Editing a nanobody against N-(5'-phosphoribosyl)anthranilate isomerase

The target was a bacterial N-(5'-phosphoribosyl)anthranilate isomerase, an enzyme of tryptophan biosynthesis. The site was a mostly helical surface where hydrophobic side chains lay among charged and polar ones. All structures and binding changes described here were predicted by computation, not measured.

Target sequence: MVRVKICGITRSEDLQVAVASGAHAVGFVFEPSSPRYVGDRLDLLDMLRSIPPFVVRVAVFGQLRELPEAVWQSVDAIQFIPAGERPSLPLRLRRILTVRLRSEEDIPRALILQGEADALLVDAYHPDKPGGTGEQADWRLARLLREQAQKPIILAGGLNPDNVQEAIRQVMPHAVDVSSGVESAPGKKDHHKIKEFIANVRRFANGS

Starting nanobody: EVQLVESGGGLVQAGGSLRLSCVASGIDIEKNAMAWYRQPPGNERDWVATIFRKVTLSADSVKGRFTVSRDNAKNTLYLQMNSLEPEDTATYYCWDIKNKIWGQGTLVTVSS

Modelled complex:
């Protein structure tokens, strides 16, 4: 069973649709340069606390930064891009480390990194931009990583309802992650695309 | 059913060289990512080097001195250790990343 993460949630109505449609995880972005940034929202804690216990709440970063204690207490996992030196992370939170695969040389690096992670998320590579650009990850390299890794692999990067079944077939990830591929505008989810994305993932598992 | 057996450890003077071997059974090392780790006395295991296909990666502390390689016909992983220093003293372990299997280890002691 391939699990589904809907990332970049900014509105309560989008959150409700993602949860009701059967998302296994939802992501909230704390990167200030992102159009999906939620750190300034007055309703953030209400949204986080409204999420049922079987849906994982993920705080998503480019660079790690401090959050109010109430926010830390209201998430279950942290997703970030590992840098050389990093601050200590709360032990109770699950760690999702974002990797970008440019060549086969990145496979051994990612395999070593999994010792510090509860899961690895494969995102699209772009030398000049942070993640979340909508560009597609290299599925051949993601499959190579998937075949060697012990930790769960989350496939991200340019996924949408139309390509997710082929991505799953090629990579065989433990989960898929989508953000812009189910949006009508940056930070605004298209509810039909959310439902279609999740349905297409489920249809692959049942009808492969 | 996967087994890894290290050998080649021993006592060596600083500046010397050793070659460690890890013979694998129940696994095809050509297809899998394999690693060397070491555990200095009283310390945790530290990563030393990894090999996957034609790609090798080594820890900064051993770069230029240690080389990981393999002989696929003998299903054997190697660690060539040159310019050994007393801080290289440790038990060295072969590690099958995918299957999470450790060997029993081989002790390397580097005297000053």
């Amino acid at each position: 069973m391939v699990r589904v993460k809907i990332c970049g949630i900014t509105r309560s109505e989008d959150l409700q649709v993602a949860v009701a449609s059967g998302a296994h995880a939802v992501g909230f972005v704390f990167e200030p340069s992102s159009p999906r940034y939620v750190g300034d929202r007055l309703d953030l804690l209400d949204m986080l606390r409204s999420i049922p216990p079987f849906v994982v709440r993920v705080a998503v970063f480019g660079q790690l930064r401090e959050l109010p204690e109430a926010v830390w207490q209201s998430v279950d996992a942290i997703q970030f891009i590992p840098a050389g030196e990093r601050p200590s992370l709360p032990l109770r939170l699950r760690r999702i480390l974002t990797v970008r695969l440019r060549s086969e040389e990145d496979i051994p690096r990612a395999l070593i990194l999994q010792g510090e992670a509860d899961a690895l998320l494969v995102d699209a590579y772009h030398p000049d931009k942070p993640g979340g650009t909508g560009e597609q990850a290299d599925w051949r390299l993601a499959r190579l990583l998937r075949e060697q890794a012990q930790k769960p692999i989350i496939l991200a990067g340019g996924l949408n309802p139309d390509n997710v079944q082929e991505a799953i077939r090629q990579v065989m990830p433990h989960a898929v992650d989508v953000s812009s591929g189910v949006e009508s505008a940056p930070g605004k989810k298209d509810h039909h695309k959310i439902k279609e994305f999740i349905a297409n993932v489920r249809r692959f598992a049942n009808g492969s | 059913e996967v087994q890894l057996v290290e050998s080649g450890g021993g006592l060596v003077q600083a500046g010397g060289s050793l070659r460690l071997s890890c013979v694998a059974s129940g696994i095809d090392i050509e297809k899998n990512a394999m690693a060397w780790y070491r555990q200095p006395p009283g310390n945790e295991r530290d990563w030393v080097a990894t090999i996957f296909r034609k790609v090798t990666l080594s820890a900064d502390s051993v770069k230029g001195r240690f080389t990981v390689s393999r002989d696929n016909a003998k299903n054997t992983l190697y660690l060539q250790m040159n310019s050994l220093e007393p801080e290289d003293t440790a038990t060295y372990y072969c590690w099958d990343i995918k299957n999470k299997i450790w060997g029993q280890g081989t002790l390397v002691t580097v005297s000053s």

Residues were numbered sequentially along each chain, not by an antibody scheme. The site comprised target residues between Glu104 and Gln114, between Arg140 and Gln148, and Gln150 in a loop. The nanobody met it with all three CDR loops and framework Trp47. Each trial was compared with the working design, the best so far.

Trial 1 made the edit Lys98→Thr in CDR3, where the lysine's backbone hydrogen-bonded to the target's Gln150. Computed binding went down. Threonine kept that bond and added packing and a hydrogen bond with the target's Gln148, so the contacts did not explain the loss. Lysine stayed.

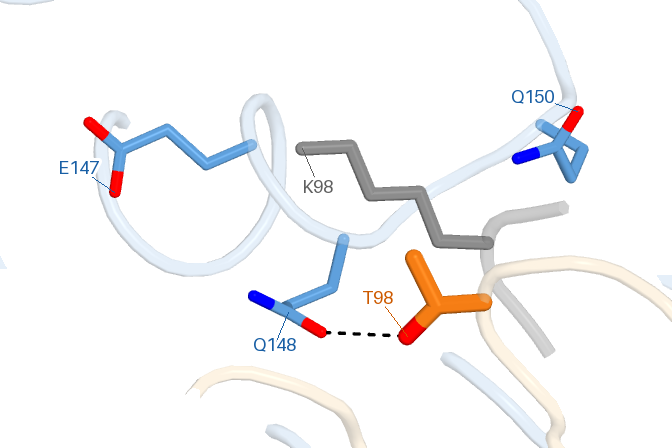
Lys98→Thr near target Glu147, Gln148 and Gln150, with the old side chain gray, the new one orange and target residues blue. Throughout, dashed lines are the polar contacts of just the one model drawn; some don't hold up in repeat predictions, and the text doesn't count them.

Trial 2 combined Lys31→Asn + Ile97→Thr. In CDR1, Lys31 made a backbone hydrogen bond to the target's Gln148; in CDR3, Ile97 made one to Gln150 and packed against Leu111. Computed binding held steady, and neither edit was kept. All these contacts survived, plausibly because backbone bonds depend little on the side chain.

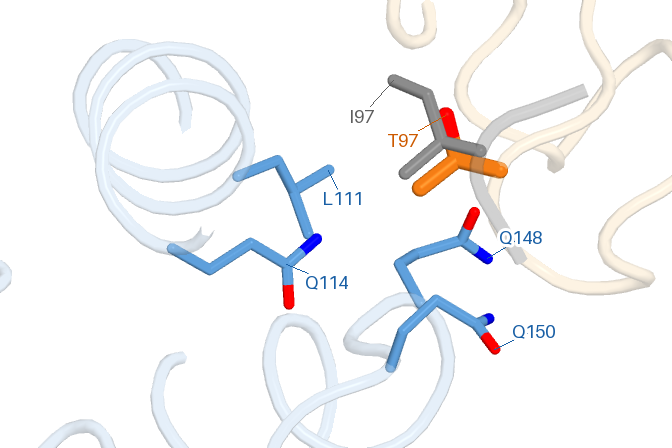
Ile97→Thr near target Leu111, Gln114, Gln148 and Gln150.

Trial 3 tested Lys31→Ile, again at the residue whose backbone bonded to the target's Gln148. The modelled interface was about as good as before. Isoleucine only grazed Gln148, suggesting that the bond contributed little. Lysine remained.

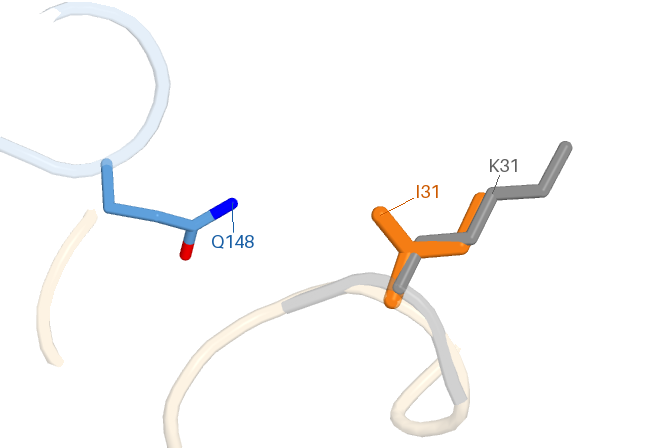
Lys31→Ile beside target Gln148.

Trial 4 paired Ser58→Tyr + Lys100→Arg. Ser58 in CDR2 had no steady target contact, while Lys100 in CDR3 packed against and hydrogen-bonded to the target's Gln150. Computed binding was essentially unchanged, and the pair was dropped. Tyrosine found no stable partner, and arginine kept only the packing.

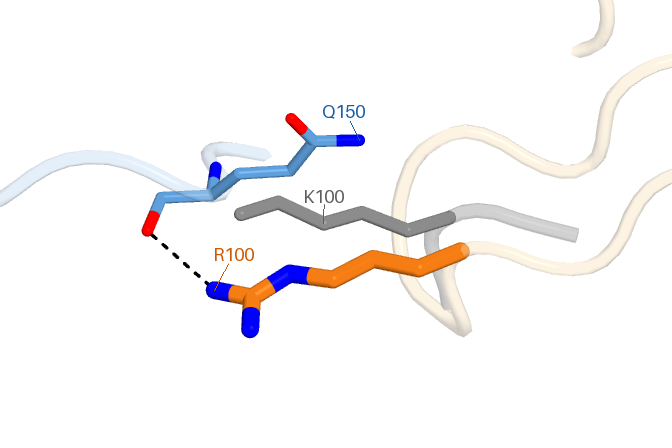
Lys100→Arg beside target Gln150.

Trial 5 introduced Ala33→Asp in CDR1, where alanine's backbone hydrogen-bonded to the target's Gln148. The modelled interface deteriorated sharply, and the edit was rejected. The variant could not be placed reliably on the target. A larger, charged group probably fitted poorly where the backbone came so close.

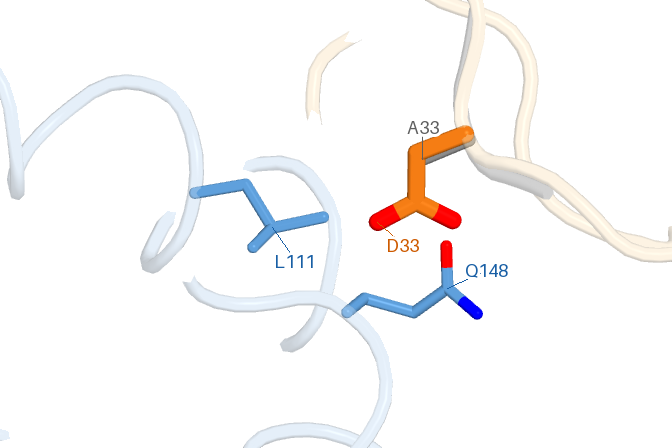
Ala33→Asp laid onto the earlier design's pose, with target Leu111 and Gln148.

Trial 6 tried Lys100→Ile, replacing the side chain that packed against and hydrogen-bonded to the target's Gln150. Computed binding stayed level, so lysine was retained. Isoleucine preserved only the packing, implying that neither the positive charge nor the hydrogen bond was essential.

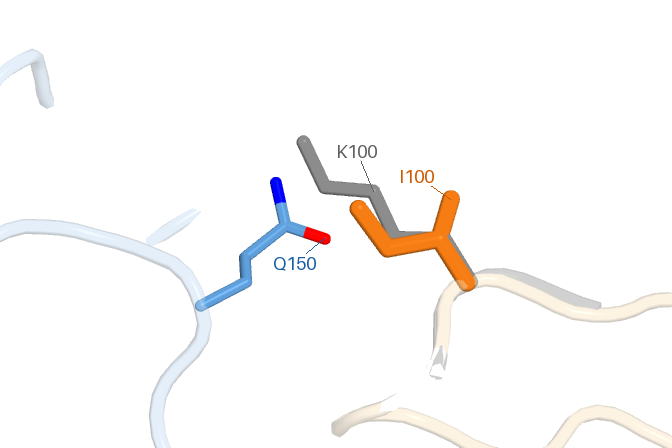
Lys100→Ile beside target Gln150.

Trial 7 made the edit Val55→Ala in CDR2, where valine lay against the target's Glu104, Glu105 and Pro108. Computed binding went up, and this became the working design. Alanine touched only Glu105 and Pro108, while the nanobody's Thr50 gained packing on Pro108. The loop may have settled differently against the helix, though the contacts did not establish why that helped.

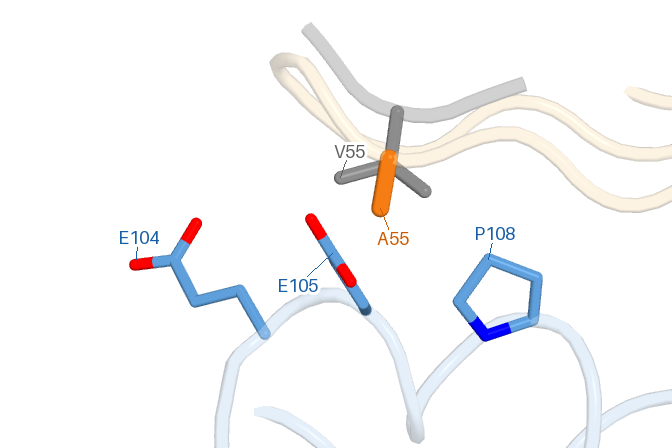
Val55→Ala near target Glu104, Glu105 and Pro108.

Trial 8 tested Phe52→Trp in CDR2, where the phenyl ring nestled among the target's Ile107, Pro108, Leu144 and Gln148. The modelled interface deteriorated, so phenylalanine stayed. Tryptophan traded Pro108 for Glu104, and the nanobody's Arg53 lost its packing on Leu144, although its Lys98 gained a hydrogen bond to the backbone of target Glu147. The larger ring probably disturbed a snug, largely hydrophobic fit.

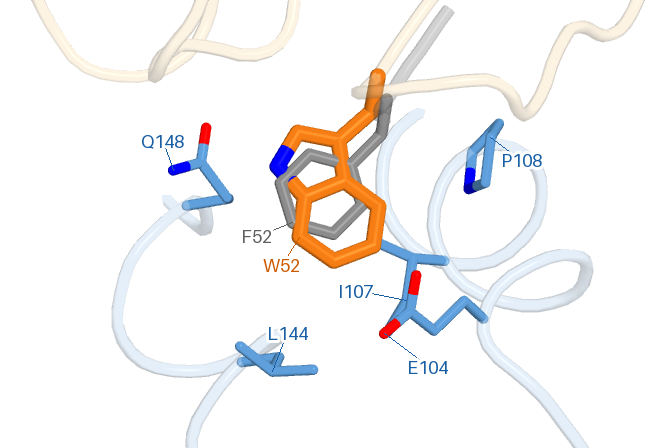
Phe52→Trp among target Glu104, Ile107, Pro108, Leu144 and Gln148.

Trial 9 introduced Lys98→Pro. In the working design, this lysine only brushed the target's Glu147 and Gln148. The modelled interface improved, and the edit was carried forward. Proline packed against Gln148, but threonine had done so too, making that an insufficient explanation. Proline's ring restricts the backbone and may have held CDR3 in a suitable shape.

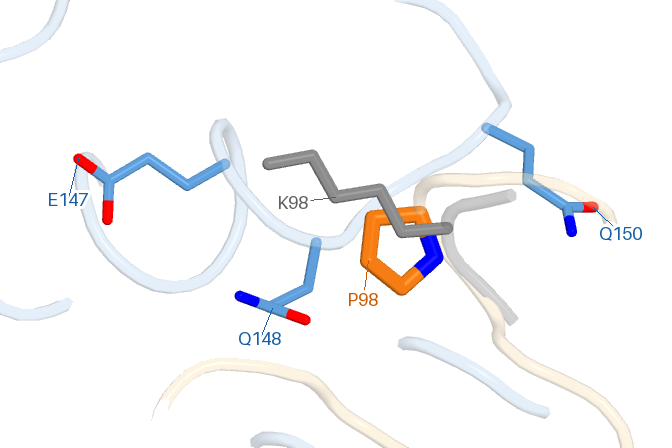
Lys98→Pro near target Glu147, Gln148 and Gln150.

Trial 10 tried Thr56→Arg at a CDR2 residue that scarcely reached the target's Pro108. Computed binding showed no real change, and threonine remained. Arginine merely skimmed Glu105 and Pro108, forming no salt bridge that might have put its charge to use.

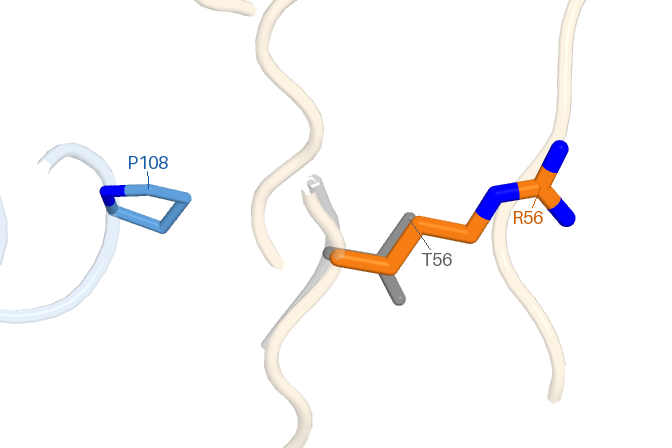
Thr56→Arg beside target Pro108.

Trial 11 made the edit Thr50→Leu in CDR2, where threonine rested on the target's Pro108. The modelled interface neither improved nor deteriorated, and the edit was set aside. Leucine also reached the target's Leu111 and Ile112. The chemistry suited that hydrophobic patch, but wider contact alone was evidently not enough.

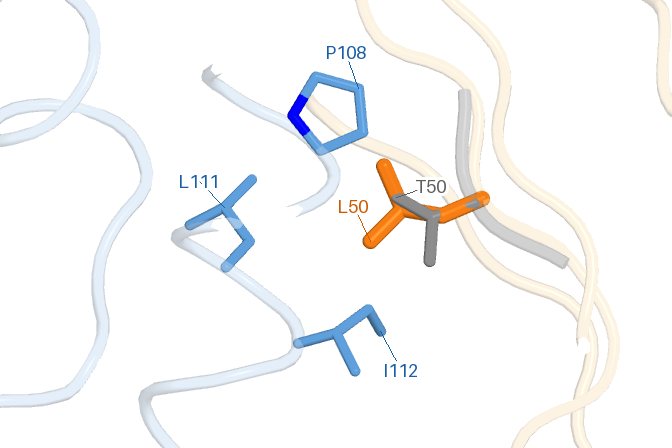
Thr50→Leu near target Pro108, Leu111 and Ile112.

Trial 12 tested Ala33→Thr. Alanine now packed against the target's Gln148 as well as bonding to it through the backbone. Computed binding went down steeply, so alanine stayed. Threonine kept the backbone bond, added another hydrogen bond to Gln148 and shifted its packing to Leu111, while the nanobody's Pro98 and Lys100 gained bonds to Gln150. These contacts did not account for the loss; crowding in a tight space was one possibility.

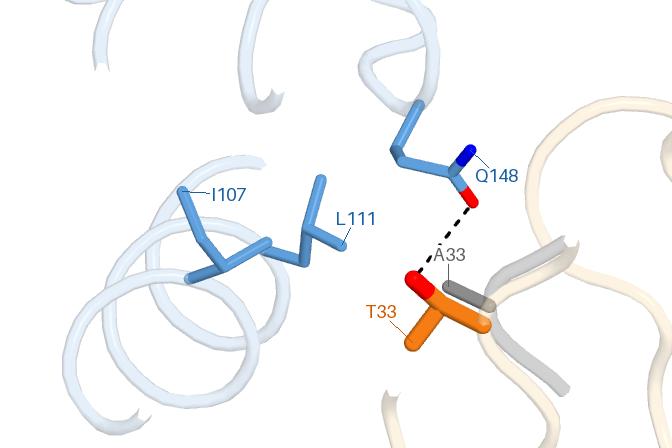
Ala33→Thr near target Ile107, Leu111 and Gln148.

Trial 13 combined Ala33→Ser + Phe52→Trp. Both old residues touched the target's Gln148, and phenylalanine also contacted Ile107, Pro108 and Leu144. The modelled interface deteriorated greatly, and both edits were discarded. Serine added a hydrogen bond to Gln148, and tryptophan again exchanged Pro108 for Glu104. Tryptophan alone had cost less in an earlier design, hinting that serine added to the harm, but serine was not tested alone.

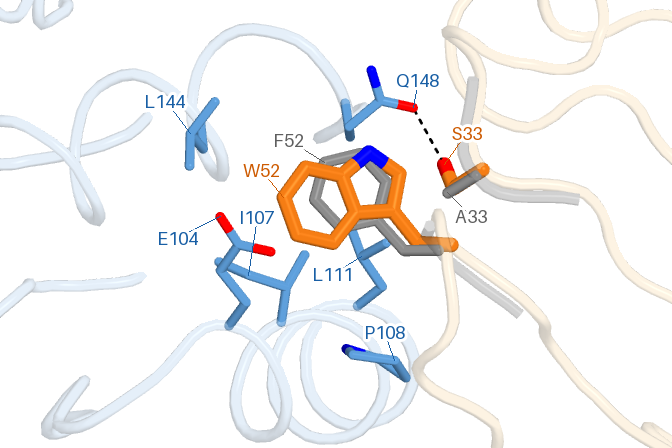
Ala33→Ser + Phe52→Trp among target Glu104, Ile107, Pro108, Leu111, Leu144 and Gln148.

Trial 14 paired Thr50→Ile + Lys100→Ser, whose old side chains packed against the target's Pro108 and Gln150, respectively. Computed binding went up, and both edits entered the working design. Isoleucine covered Pro108, Leu111 and Ile112, serine still touched Gln150, and the nanobody's Pro98 gained a backbone hydrogen bond to Gln150. Leucine had reached the same patch without benefit, so isoleucine's shape, the smaller serine or their combination may have mattered.

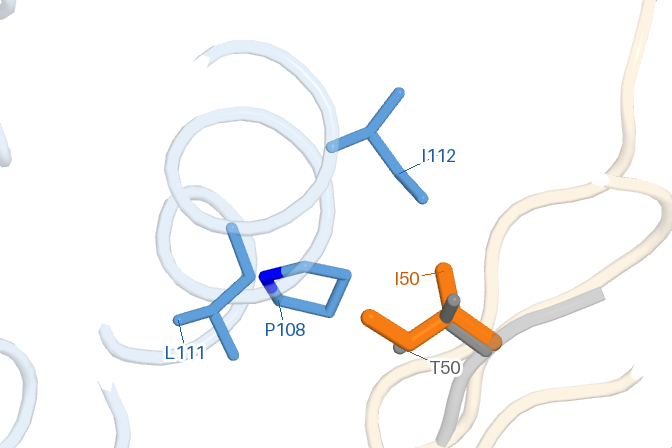
Thr50→Ile near target Pro108, Leu111 and Ile112.

Trial 15 introduced Ala33→Tyr, replacing the alanine that packed against and bonded to the target's Gln148. Computed binding went down by a wide margin, and alanine was retained. No dependable binding arrangement emerged, consistent with too little room for an aromatic ring.

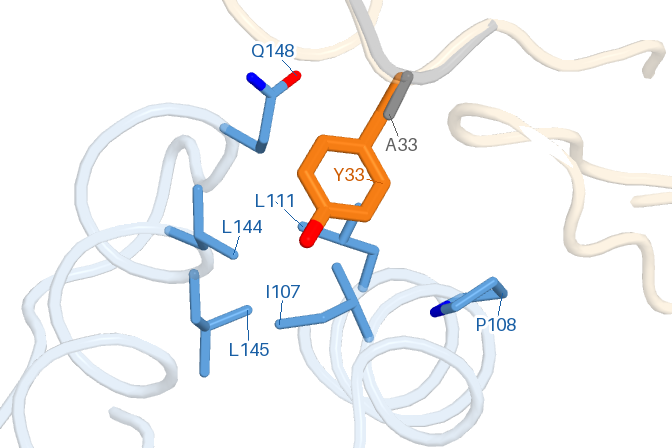
Ala33→Tyr laid onto the earlier design's pose, with target Ile107, Pro108, Leu111, Leu144, Leu145 and Gln148.

Trial 16 tried Phe52→Arg, at a ring then contacting the target's Ile107, Leu144 and Gln148. The modelled interface deteriorated severely, so phenylalanine remained. Arginine formed a salt bridge with Glu104 and kept Gln148 but abandoned both hydrophobic partners. The nanobody's Arg53 lost its packing on Glu104 and Leu144, though it also moved away from the like charge of target Arg140. The salt bridge apparently could not repay the lost packing.

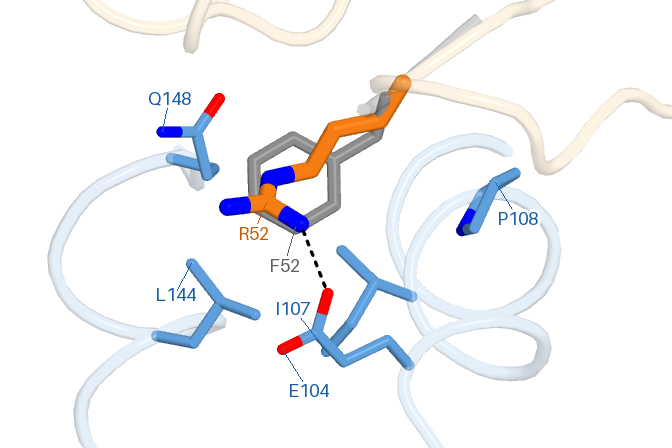
Phe52→Arg among target Glu104, Ile107, Pro108, Leu144 and Gln148.

Trial 17 combined Asn32→Gln + Ala55→Ile. Asn32 in CDR1 grazed the target's Gln148, and Ala55 packed against Glu105 and Pro108. Computed binding hardly moved, and the pair was not adopted. Glutamine remained marginal, while isoleucine added contact with Glu104. Unless the edits offset each other, position 55 did not simply demand a small residue.

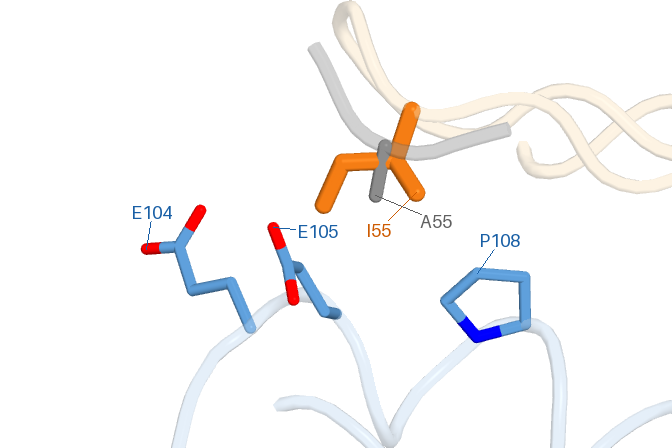
Ala55→Ile near target Glu104, Glu105 and Pro108.

Trial 18 tested Asn32→His, at the residue in glancing contact with the target's Gln148. The modelled interface was effectively unchanged, and asparagine stayed. Histidine touched Gln148 just as lightly, suggesting that this side chain had little part in the interface.

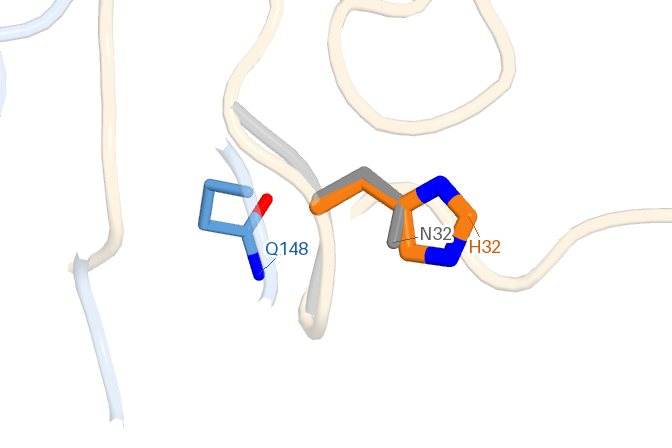
Asn32→His beside target Gln148.

The best design overall came from trial 14 and carried Thr50→Ile + Val55→Ala + Lys98→Pro + Lys100→Ser. Its computed binding was far better than that of the starting nanobody, and its interface was predicted with confidence.

Final nanobody: EVQLVESGGGLVQAGGSLRLSCVASGIDIEKNAMAWYRQPPGNERDWVAIIFRKATLSADSVKGRFTVSRDNAKNTLYLQMNSLEPEDTATYYCWDIPNSIWGQGTLVTVSS

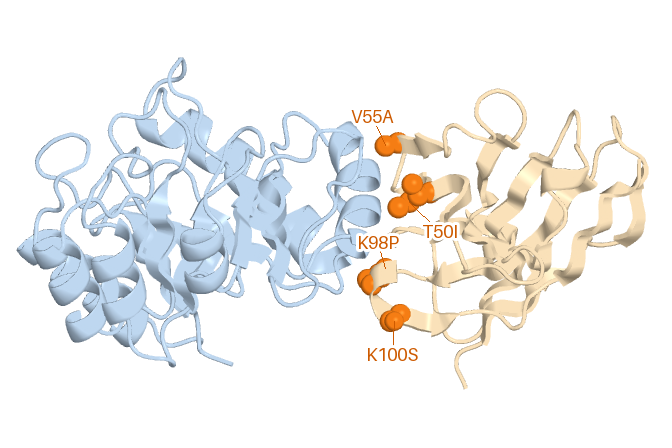
The whole final complex, with the target pale blue, the nanobody pale orange and side chains that differ from the start as orange spheres.

Against this target, the predictions favored two residues above all: the nanobody's small Ala33 against target Gln148, and its Phe52 against Ile107, Leu144 and Gln148. They also favored a compact alanine at binder position 55 over valine, a rigid proline at 98, and hydrophobic Ile50 together with small Ser100. The nanobody's Trp47, Ile50, Leu57 and Ile97 covered the target's hydrophobic patch of Pro108, Leu111 and Ile112, its Arg53 formed a salt bridge with Glu104, and its CDR3 backbone bonded to Gln150. Trp47, Arg53 and Leu57 were never varied, so their importance was untested.

Binder positions 31, 32, 56 and 58 appeared tolerant of the edits tried. The predictions argued against larger or polar residues at 33, tryptophan or arginine at 52, and threonine at 98. They also argued against chasing extra hydrogen bonds or salt bridges at the expense of close fit.